Substitutions in a nanobody against a Mycolicibacterium wolinskyi membrane protein

The target was this membrane protein sequence, possibly a single domain: MPAVLAVGTPTAAAKNGDTHVTGQGIEQTIDCNNSTLFVNGTGNQVNALGTCWAVTVQGSSNVVIADNVVNDITVYGWDQTVFFKNGAPVLVDRGRELGMTNRLDRVPA

The starting binder was this nanobody: QVQLQESGGGLVQAGGSLRLSCAASGSIENVISMTWYRQAPGKQREWVATMLKNGDTYYASSVEGRFTLSRDNAKNTVYLQMNSLKPEDTAVYYCNLLLIDGSYWGQGTQVTVSS

In silico complex, binder last:
């Protein structure tokens, strides 16, 4: 959103689309700042602070710990974990047919 | 390849304690997570507890406050201390280690809690 300049109310140019963590074995703490968090790849571990509008995870062996998720948690792939502490997101598990499980659970704050 | 062996299950009276062990054939220092699941007869497998590489722990609400994860990296072993056991905790308990190339499962250990 490079056009924070001038289109009247600047509030949102930065209402701020997406946060991406893409790679292999990344360990990161981020502030979601009401964005959609996308985690793509293998073996990434993300501690998502603040509020995520949504969380989408693709790949395998990724772990996301989120403070608060508003709209949805959507997971594709295998052996993915999304733990969330607050919110009432819709949980969508698109992965797996072969006995591998994704883990989408509320955990105590 | 990592091989896992669970142990420590058995029969215990309600209110009692057990400590489960999950011994790995290799180092556990760099695993992404270490997880216990359980499965009672006729039920779906249920998540119990997870420890991340950095040592942070998370528990299912049904066991929080009663179960505690720990590990001993020198012995390549993950432990589940189960206190205040209830008949509803009766299940086969499985250990899972998650690595970057996938996950590895043990064979399970039976826990039976009588009332």
């Amino acid at each position: 959103m490079p056009a924070v300049l001038a289109v009247g109310t600047p509030t949102a140019a930065a209402k701020n689309g997406d946060t991406h963590v893409t790679g292999q074995g990344i360990e990161q703490t981020i502030d979601c700042n009401n964005s959609t968090l996308f985690v793509n790849g293998t073996g990434n571990q993300v501690n998502a602070l603040g509020t995520c509008w949504a969380v989408t995870v693709q790949g395998s062996s990724n772990v996301v710990i989120a403070d608060n998720v508003v709209n949805d948690i959507t997971v594709y792939g295998w052996d993915q974990t999304v733990f969330f502490k607050n919110g009432a997101p819709v949980l969508v598990d698109r992965g797996r047919e072969l006995g591998m499980t994704n883990r989408l659970d509320r955990v105590p704050a | 390849q990592v091989q896992l062996q669970e142990s420590g299950g058995g029969l215990v009276q309600a209110g009692g304690s057990l400590r489960l062990s999950c011994a790995a054939s290799g180092s556990i220092e760099n695993v992404i997570s270490m997880t216990w699941y359980r499965q009672a007869p006729g039920k779906q497998r249920e998540w119990v507890a997870t420890m991340l590489k950095n040592g942070d722990t998370y528990y299912a609400s049904s066991v929080e406050g009663r179960f505690t994860l720990s590990r001993d990296n020198a012995k390549n072993t993950v432990y589940l201390q189960m206190n205040s056991l209830k008949p509803e905790d009766t299940a086969v308990y499985y250990c899972n280690l998650l690595l970057i190339d996938g996950s590895y499962w043990g064979q399970g250990t039976q826990v039976t809690v009588s009332s």

The site spanned strands and loops of the target. The binder's Trp47 and CDR2 lay against the target's Val63, Ile65, Phe83 and Val107, while CDR3 met a more polar stretch including the target's Thr42, Ser61 and Asp79. Residues are numbered sequentially along each chain, not by an antibody scheme.

All structures and binding outcomes here were computed, not measured. Every substitution was in the binder, and each mutant was built on and compared with the baseline, the best design up to that point.

1. Leu98Ile/Ser103Arg changed CDR3, where Leu98 had packed against the target's Ser61 and Asp79, and Ser103 had hydrogen-bonded to Asp79. Predicted affinity worsened. The mutant had no reliable pose, so neither substitution could be singled out. Arginine near an aspartate looks attractive, but complementary charge helps only when the geometry allows it.

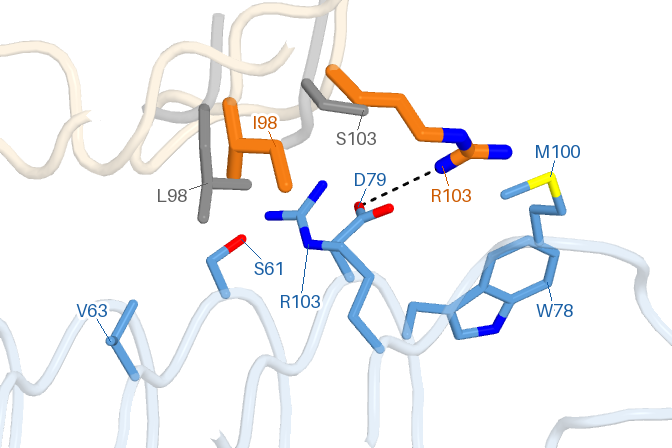
Leu98Ile/Ser103Arg near the target's Ser61, Trp78 and Asp79, with old side chains gray, new ones orange and target residues blue. Dashes in these pictures mark polar contacts in a single prediction; a bond that most other predictions lack is treated as absent in the text.

2. Thr35Asn altered a CDR1 residue that had made no consistent contact with the target. By the model's estimate, it enhanced recognition, and this mutant became the baseline. Asn35 just reached the target's Arg103. Its amide may have offered the arginine a polar partner, although so faint a contact hardly explained the gain.

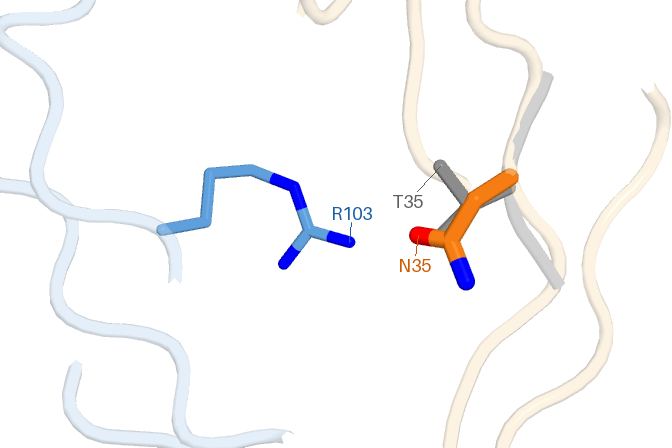
Thr35Asn beside the target's Arg103.

3. Ser103Gln lengthened a side chain that, in this baseline, only grazed the target's Asp79. The result was a predicted loss of affinity. Gln103 packed and hydrogen-bonded with Asp79 and bonded to the target's Thr101 backbone, but the binder's Ile32 lost the target's Gly43, and Leu98 lost Asp79. The local gains may have cost fit elsewhere.

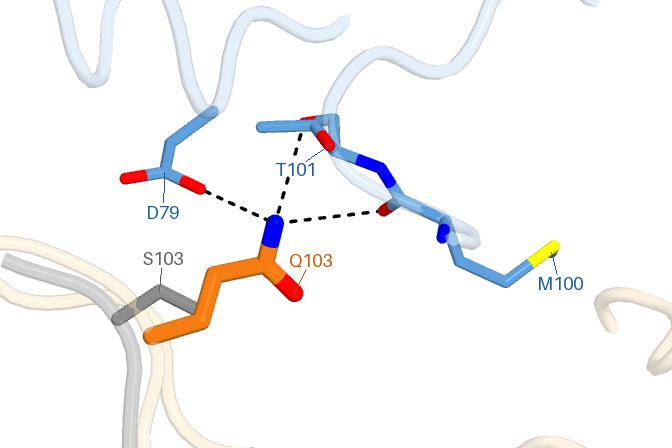
Ser103Gln with the target's Asp79, Met100 and Thr101.

4. Leu99Glu put a charge on a CDR3 residue that had bonded to the target's Ser61 through its backbone. This mutant was predicted to engage the target less strongly than the baseline did. Glu99 kept the same backbone bond, so the contacts left the decline unexplained.

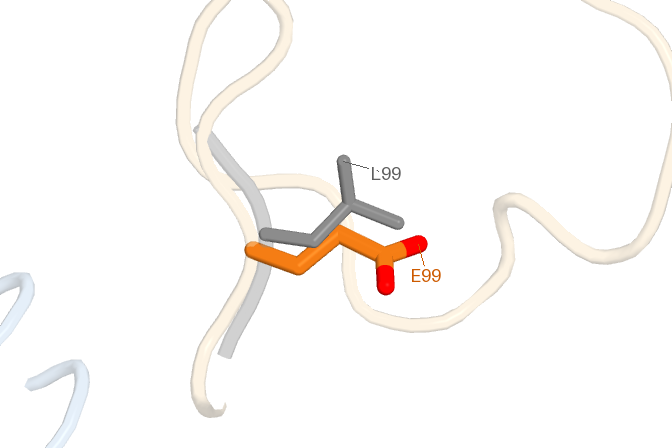
Leu99Glu, with no target residue close enough to be drawn.

5. Tyr58Ala/Leu98Val shortened two side chains: Tyr58 in CDR2 had rested on the target's Ile65, Phe83 and Val107, and Leu98 on Ser61 and Asp79. In predicted binding, the pair fell far below the baseline, and no dependable pose emerged. Removing a ring from a hydrophobic patch was a plausible cause, but valine's share could not be separated.

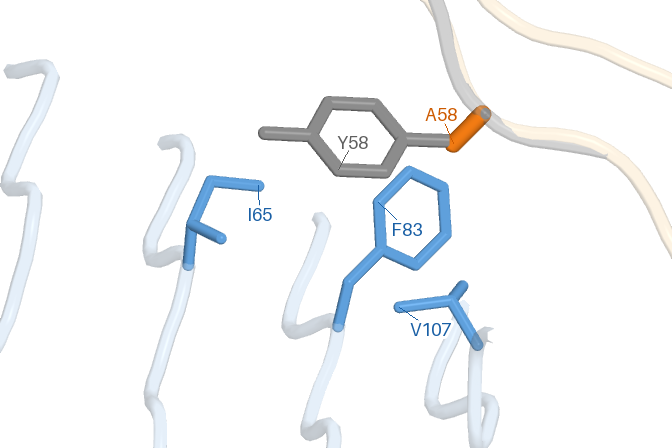
Tyr58Ala, with the mutant laid onto the earlier design's pose, near the target's Ile65, Phe83 and Val107.

6. Ile32Val/Ile100Thr trimmed Ile32 in CDR1, which had packed on the target's Gly43 and Gln45, and Ile100 in CDR3, which had packed on Gln24 and Thr42. I would call this a heavy loss for predicted binding. The mutant could not be placed with confidence. Both substitutions removed nonpolar surface from the same edge of the site, and either or both may have mattered.

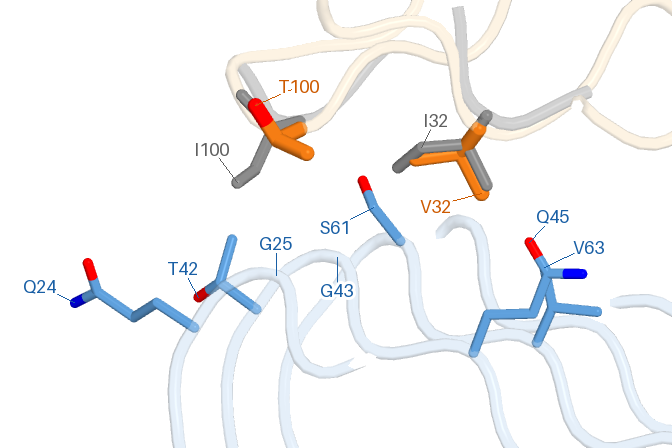
Ile32Val/Ile100Thr near the target's Gln24, Thr42, Gly43 and Gln45.

7. Asn35Trp placed the largest side chain where asparagine had lightly touched the target's Arg103. Computed affinity worsened sharply, with no trustworthy pose. Tryptophan can stack against arginine, but this position probably lacked room for it.

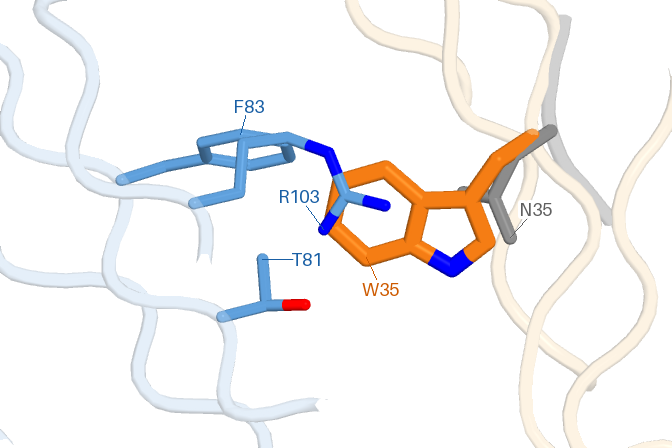
Asn35Trp, laid onto the earlier design's pose, near the target's Thr81, Phe83 and Arg103.

8. Ile100Asn exchanged the hydrocarbon lying on the target's Gln24 and Thr42 for an amide. According to the model, it impaired recognition. Asn100 only brushed the target's Thr42, Gly43 and Ser61. Even polar residues present carbon surfaces, and isoleucine presumably covered these better.

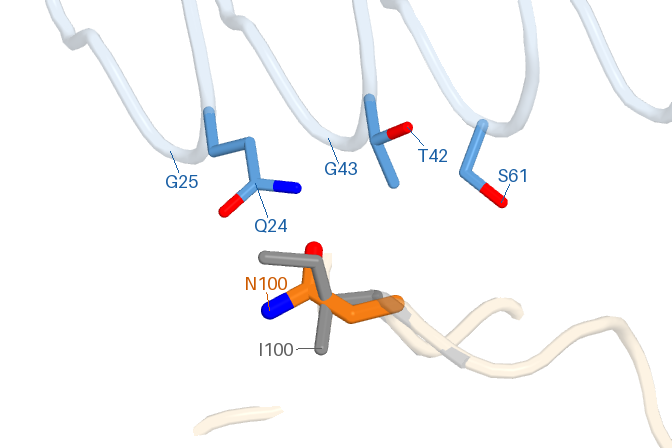
Ile100Asn among the target's Gln24, Thr42, Gly43 and Ser61.

9. Asn96Phe introduced a ring at the base of CDR3, where asparagine had made glancing contact with the target's Arg103. A large predicted loss of affinity followed, and the pose was uncertain. The ring may have crowded the polar region around that arginine.

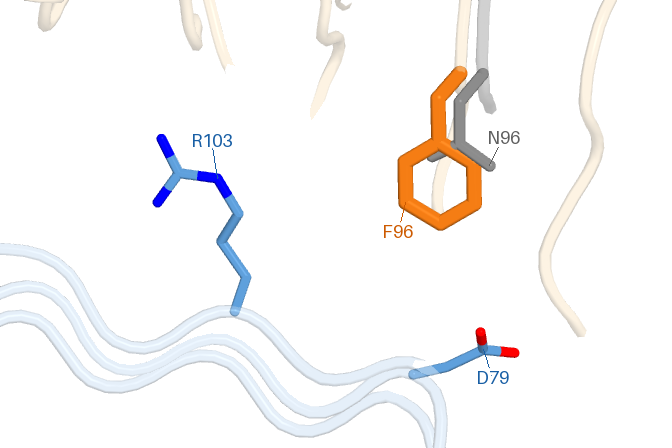
Asn96Phe near the target's Asp79 and Arg103.

10. Thr50Ile enlarged a CDR2 residue that had packed on the target's Phe83. The mutant was expected to engage the target far less strongly than the baseline did, and it had no convincing pose. Although isoleucine seems a natural partner for phenylalanine, the space may have been too tight, or threonine's hydroxyl may have supported the binder's own structure.

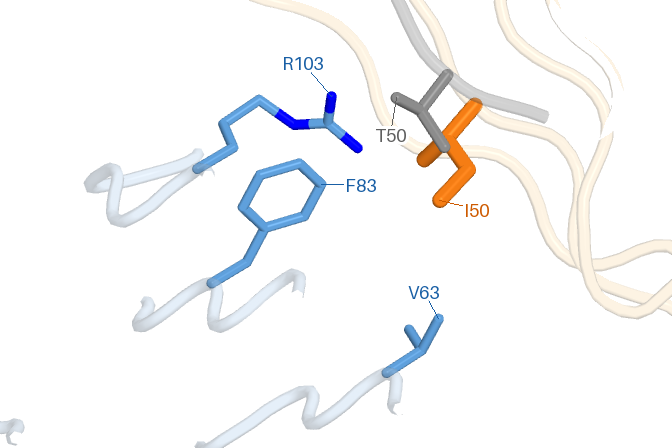
Thr50Ile with the target's Val63, Phe83 and Arg103.

11. Tyr58Gly/Ser103Ile removed the ring covering the target's Ile65, Phe83 and Val107 and replaced the serine that skimmed Asp79. The pair greatly underperformed the baseline in predicted binding, leaving the pose unresolved. Both mutants lacking Tyr58 had now fared very poorly, which suggested that the ring mattered, though each carried a second substitution.

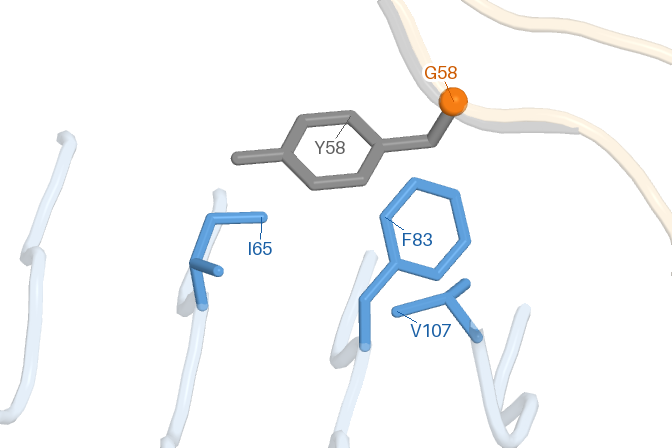
Tyr58Gly, with the mutant laid onto the earlier design's pose, near the target's Ile65, Phe83 and Val107.

12. Leu98His brought a polar ring to the position packed against the target's Ser61 and Asp79. I would count it a loss for predicted binding. His98 packed on Asp79 and hydrogen-bonded to its backbone, but no longer packed on Ser61. The binder's Leu52 gained the target's Val63, while Ile32 lost Gln45. The new bond apparently did not repay the cost of accommodating the ring.

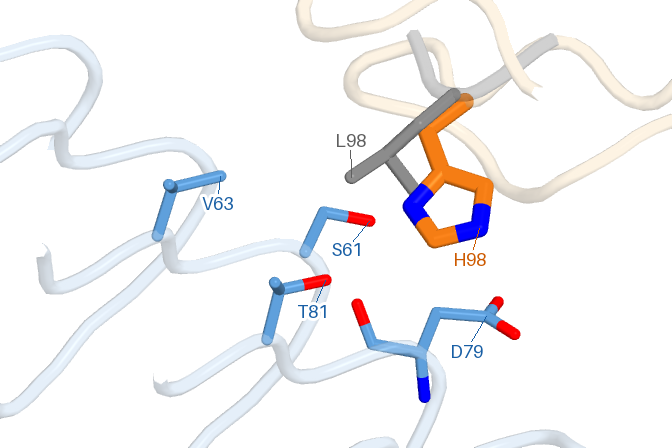
Leu98His near the target's Ser61, Val63, Asp79 and Thr81.

13. Leu52Phe/Ser103Arg enlarged Leu52 in CDR2, which had rested on the target's Ile65, and Ser103, at the fringe of Asp79. Modelled affinity worsened greatly, and no reliable pose was found. Crowding at either position was possible. Arginine at 103 had now appeared in both this mutant and the first, but never alone.

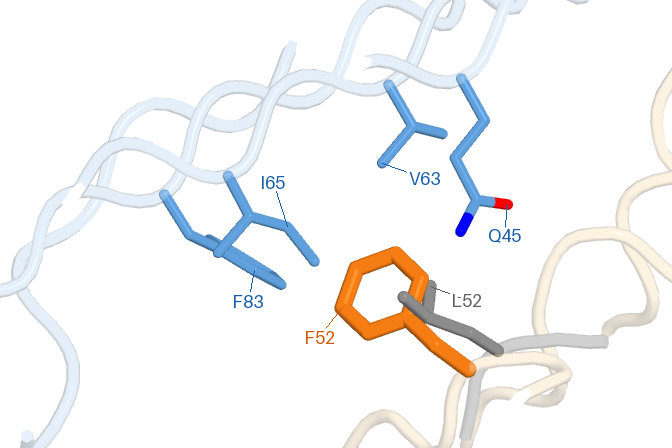
Leu52Phe near the target's Gln45, Val63, Ile65 and Phe83.

14. Leu98Gly deleted the side chain that had packed on the target's Ser61 and Asp79. The model indicated enhanced recognition, and this mutant, retaining Asn35, became the baseline. Gly98 scarcely touched Asp79, but other binder residues gained packing: Asn35 on the target's Arg103, Tyr37 on Thr101 and Leu52 on Val63. Less bulk or a more flexible backbone probably let the surfaces settle together, consistent with the poorer results of mutants carrying histidine, isoleucine or valine here.

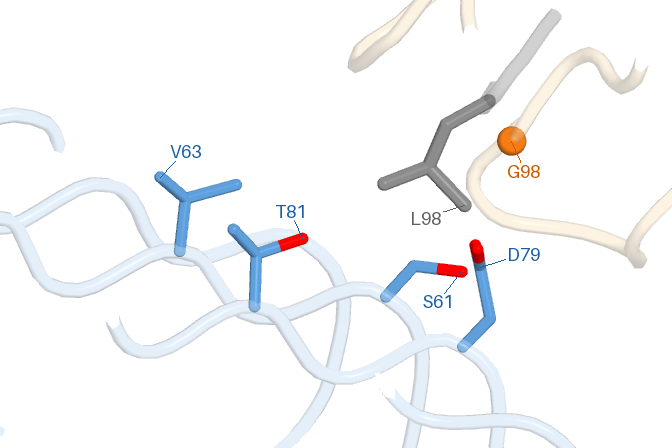
Leu98Gly near the target's Ser61, Val63, Asp79 and Thr81.

15. Asn35Phe replaced an amide that by now both packed against and hydrogen-bonded to the target's Arg103. The prediction was a steep loss of affinity, without a credible pose. Phenylalanine could not keep that bond and, like tryptophan, was probably too large.

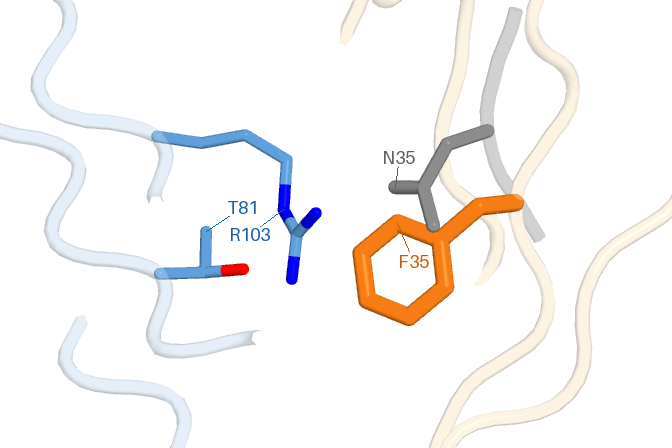
Asn35Phe beside the target's Thr81 and Arg103.

16. Asn96Leu/Ser103Leu made two CDR3 positions hydrophobic. Asn96 had grazed the target's Asp79 and Arg103, and Ser103 had packed on Asp79. The mutant was predicted to engage the target less strongly than the baseline did. Leu103 packed on the target's Asp79 and Thr101, while Leu96 only brushed Thr101 and Arg103. The binder's Ile32 and Leu52 lost their packing on the target's Gln45 and Ile65, and its Lys53 lost a salt bridge to the target's Glu27. These distant losses suggested a shifted binder, though neither leucine was tested alone.

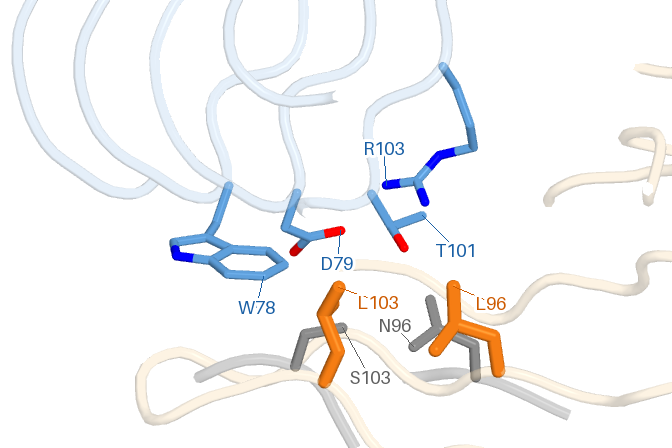
Asn96Leu/Ser103Leu with the target's Trp78, Asp79, Thr101 and Arg103.

17. Leu99Glu/Ser103Gln combined the substitutions of mutants 3 and 4. Leu99 had made a backbone bond to the target's Ser61, and Ser103 had packed on Asp79. In predicted binding, the pair far outperformed the baseline and replaced it. Glu99 made backbone bonds to the target's Ser61 and Trp78. Gln103 packed on the target's Trp78, Asp79 and Thr101 and bonded to the Thr101 backbone.

Elsewhere, the binder's Ser33 gained a hydrogen bond to the target's Asp79, Ile100 a backbone bond to Ser60, and Ile32 packing on Ser61. Ile32 and Leu52 gave up the target's Gln45 and Ile65, and the binder's Gln44 lost a bond to the target's Arg96. Each substitution had been unfavorable alone while Leu98 was present. Gly98 may have let CDR3 seat differently, or the two may have needed each other; these mutants could not distinguish the explanations.

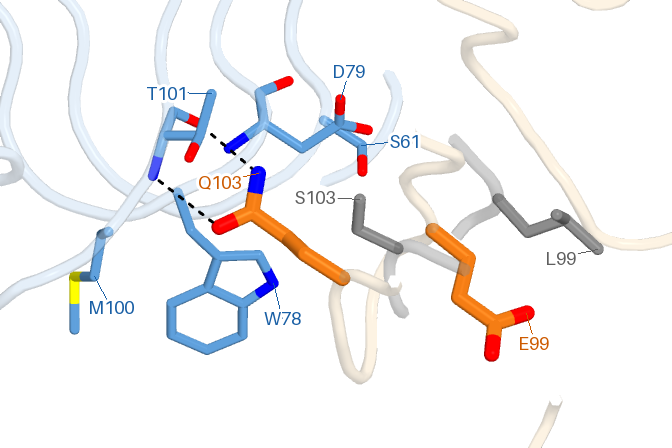
Leu99Glu/Ser103Gln with the target's Ser61, Trp78, Asp79 and Thr101.

The best design overall carried Thr35Asn/Leu98Gly/Leu99Glu/Ser103Gln: QVQLQESGGGLVQAGGSLRLSCAASGSIENVISMNWYRQAPGKQREWVATMLKNGDTYYASSVEGRFTLSRDNAKNTVYLQMNSLKPEDTAVYYCNLGEIDGQYWGQGTQVTVSS

It had a confidently modelled interface and was predicted to bind far better than the starting nanobody.

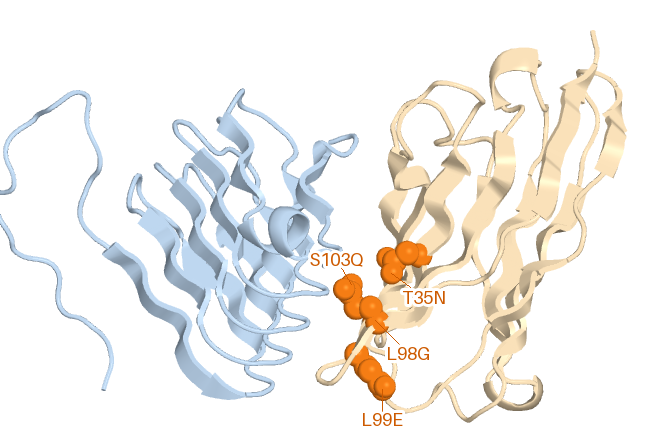
The final complex, with the target pale blue, the binder pale orange and side chains that differ from the start as orange spheres.

Against this target, the predictions favored a binder that covered the hydrophobic patch while bringing CDR3 close to the polar loops. The binder's Trp47 and Tyr58 supplied aromatic cover for the target's Phe83 and Val107, with Tyr58 also reaching Ile65. Beside them, compact Thr50 met the target's Phe83 and Leu52 met Val63. The target's Arg103 was best served by hydrogen-bonding partners: the binder's Ser33, Tyr37 and modestly sized Asn35.

In CDR3, the predictions favored glycine at 98, isoleucine at 100 against the target's Thr42, and backbone bonds from positions 99 and 100 to the target's Ser60, Ser61 and Trp78. Glutamate at 99 and glutamine at 103, the latter reaching the target's Asp79 and Thr101, were favored only as a pair in the Gly98 background.

The predictions argued against aromatic rings at binder positions 35 and 96, isoleucine at 50, histidine at 98 and asparagine at 100. Less certainly, because the substitutions came in pairs, they discouraged removing Tyr58, enlarging Leu52, trimming Ile32, or placing arginine or a hydrophobic residue at 103. A new hydrogen bond did not guarantee better predicted binding; the fit of the whole interface appeared to matter more.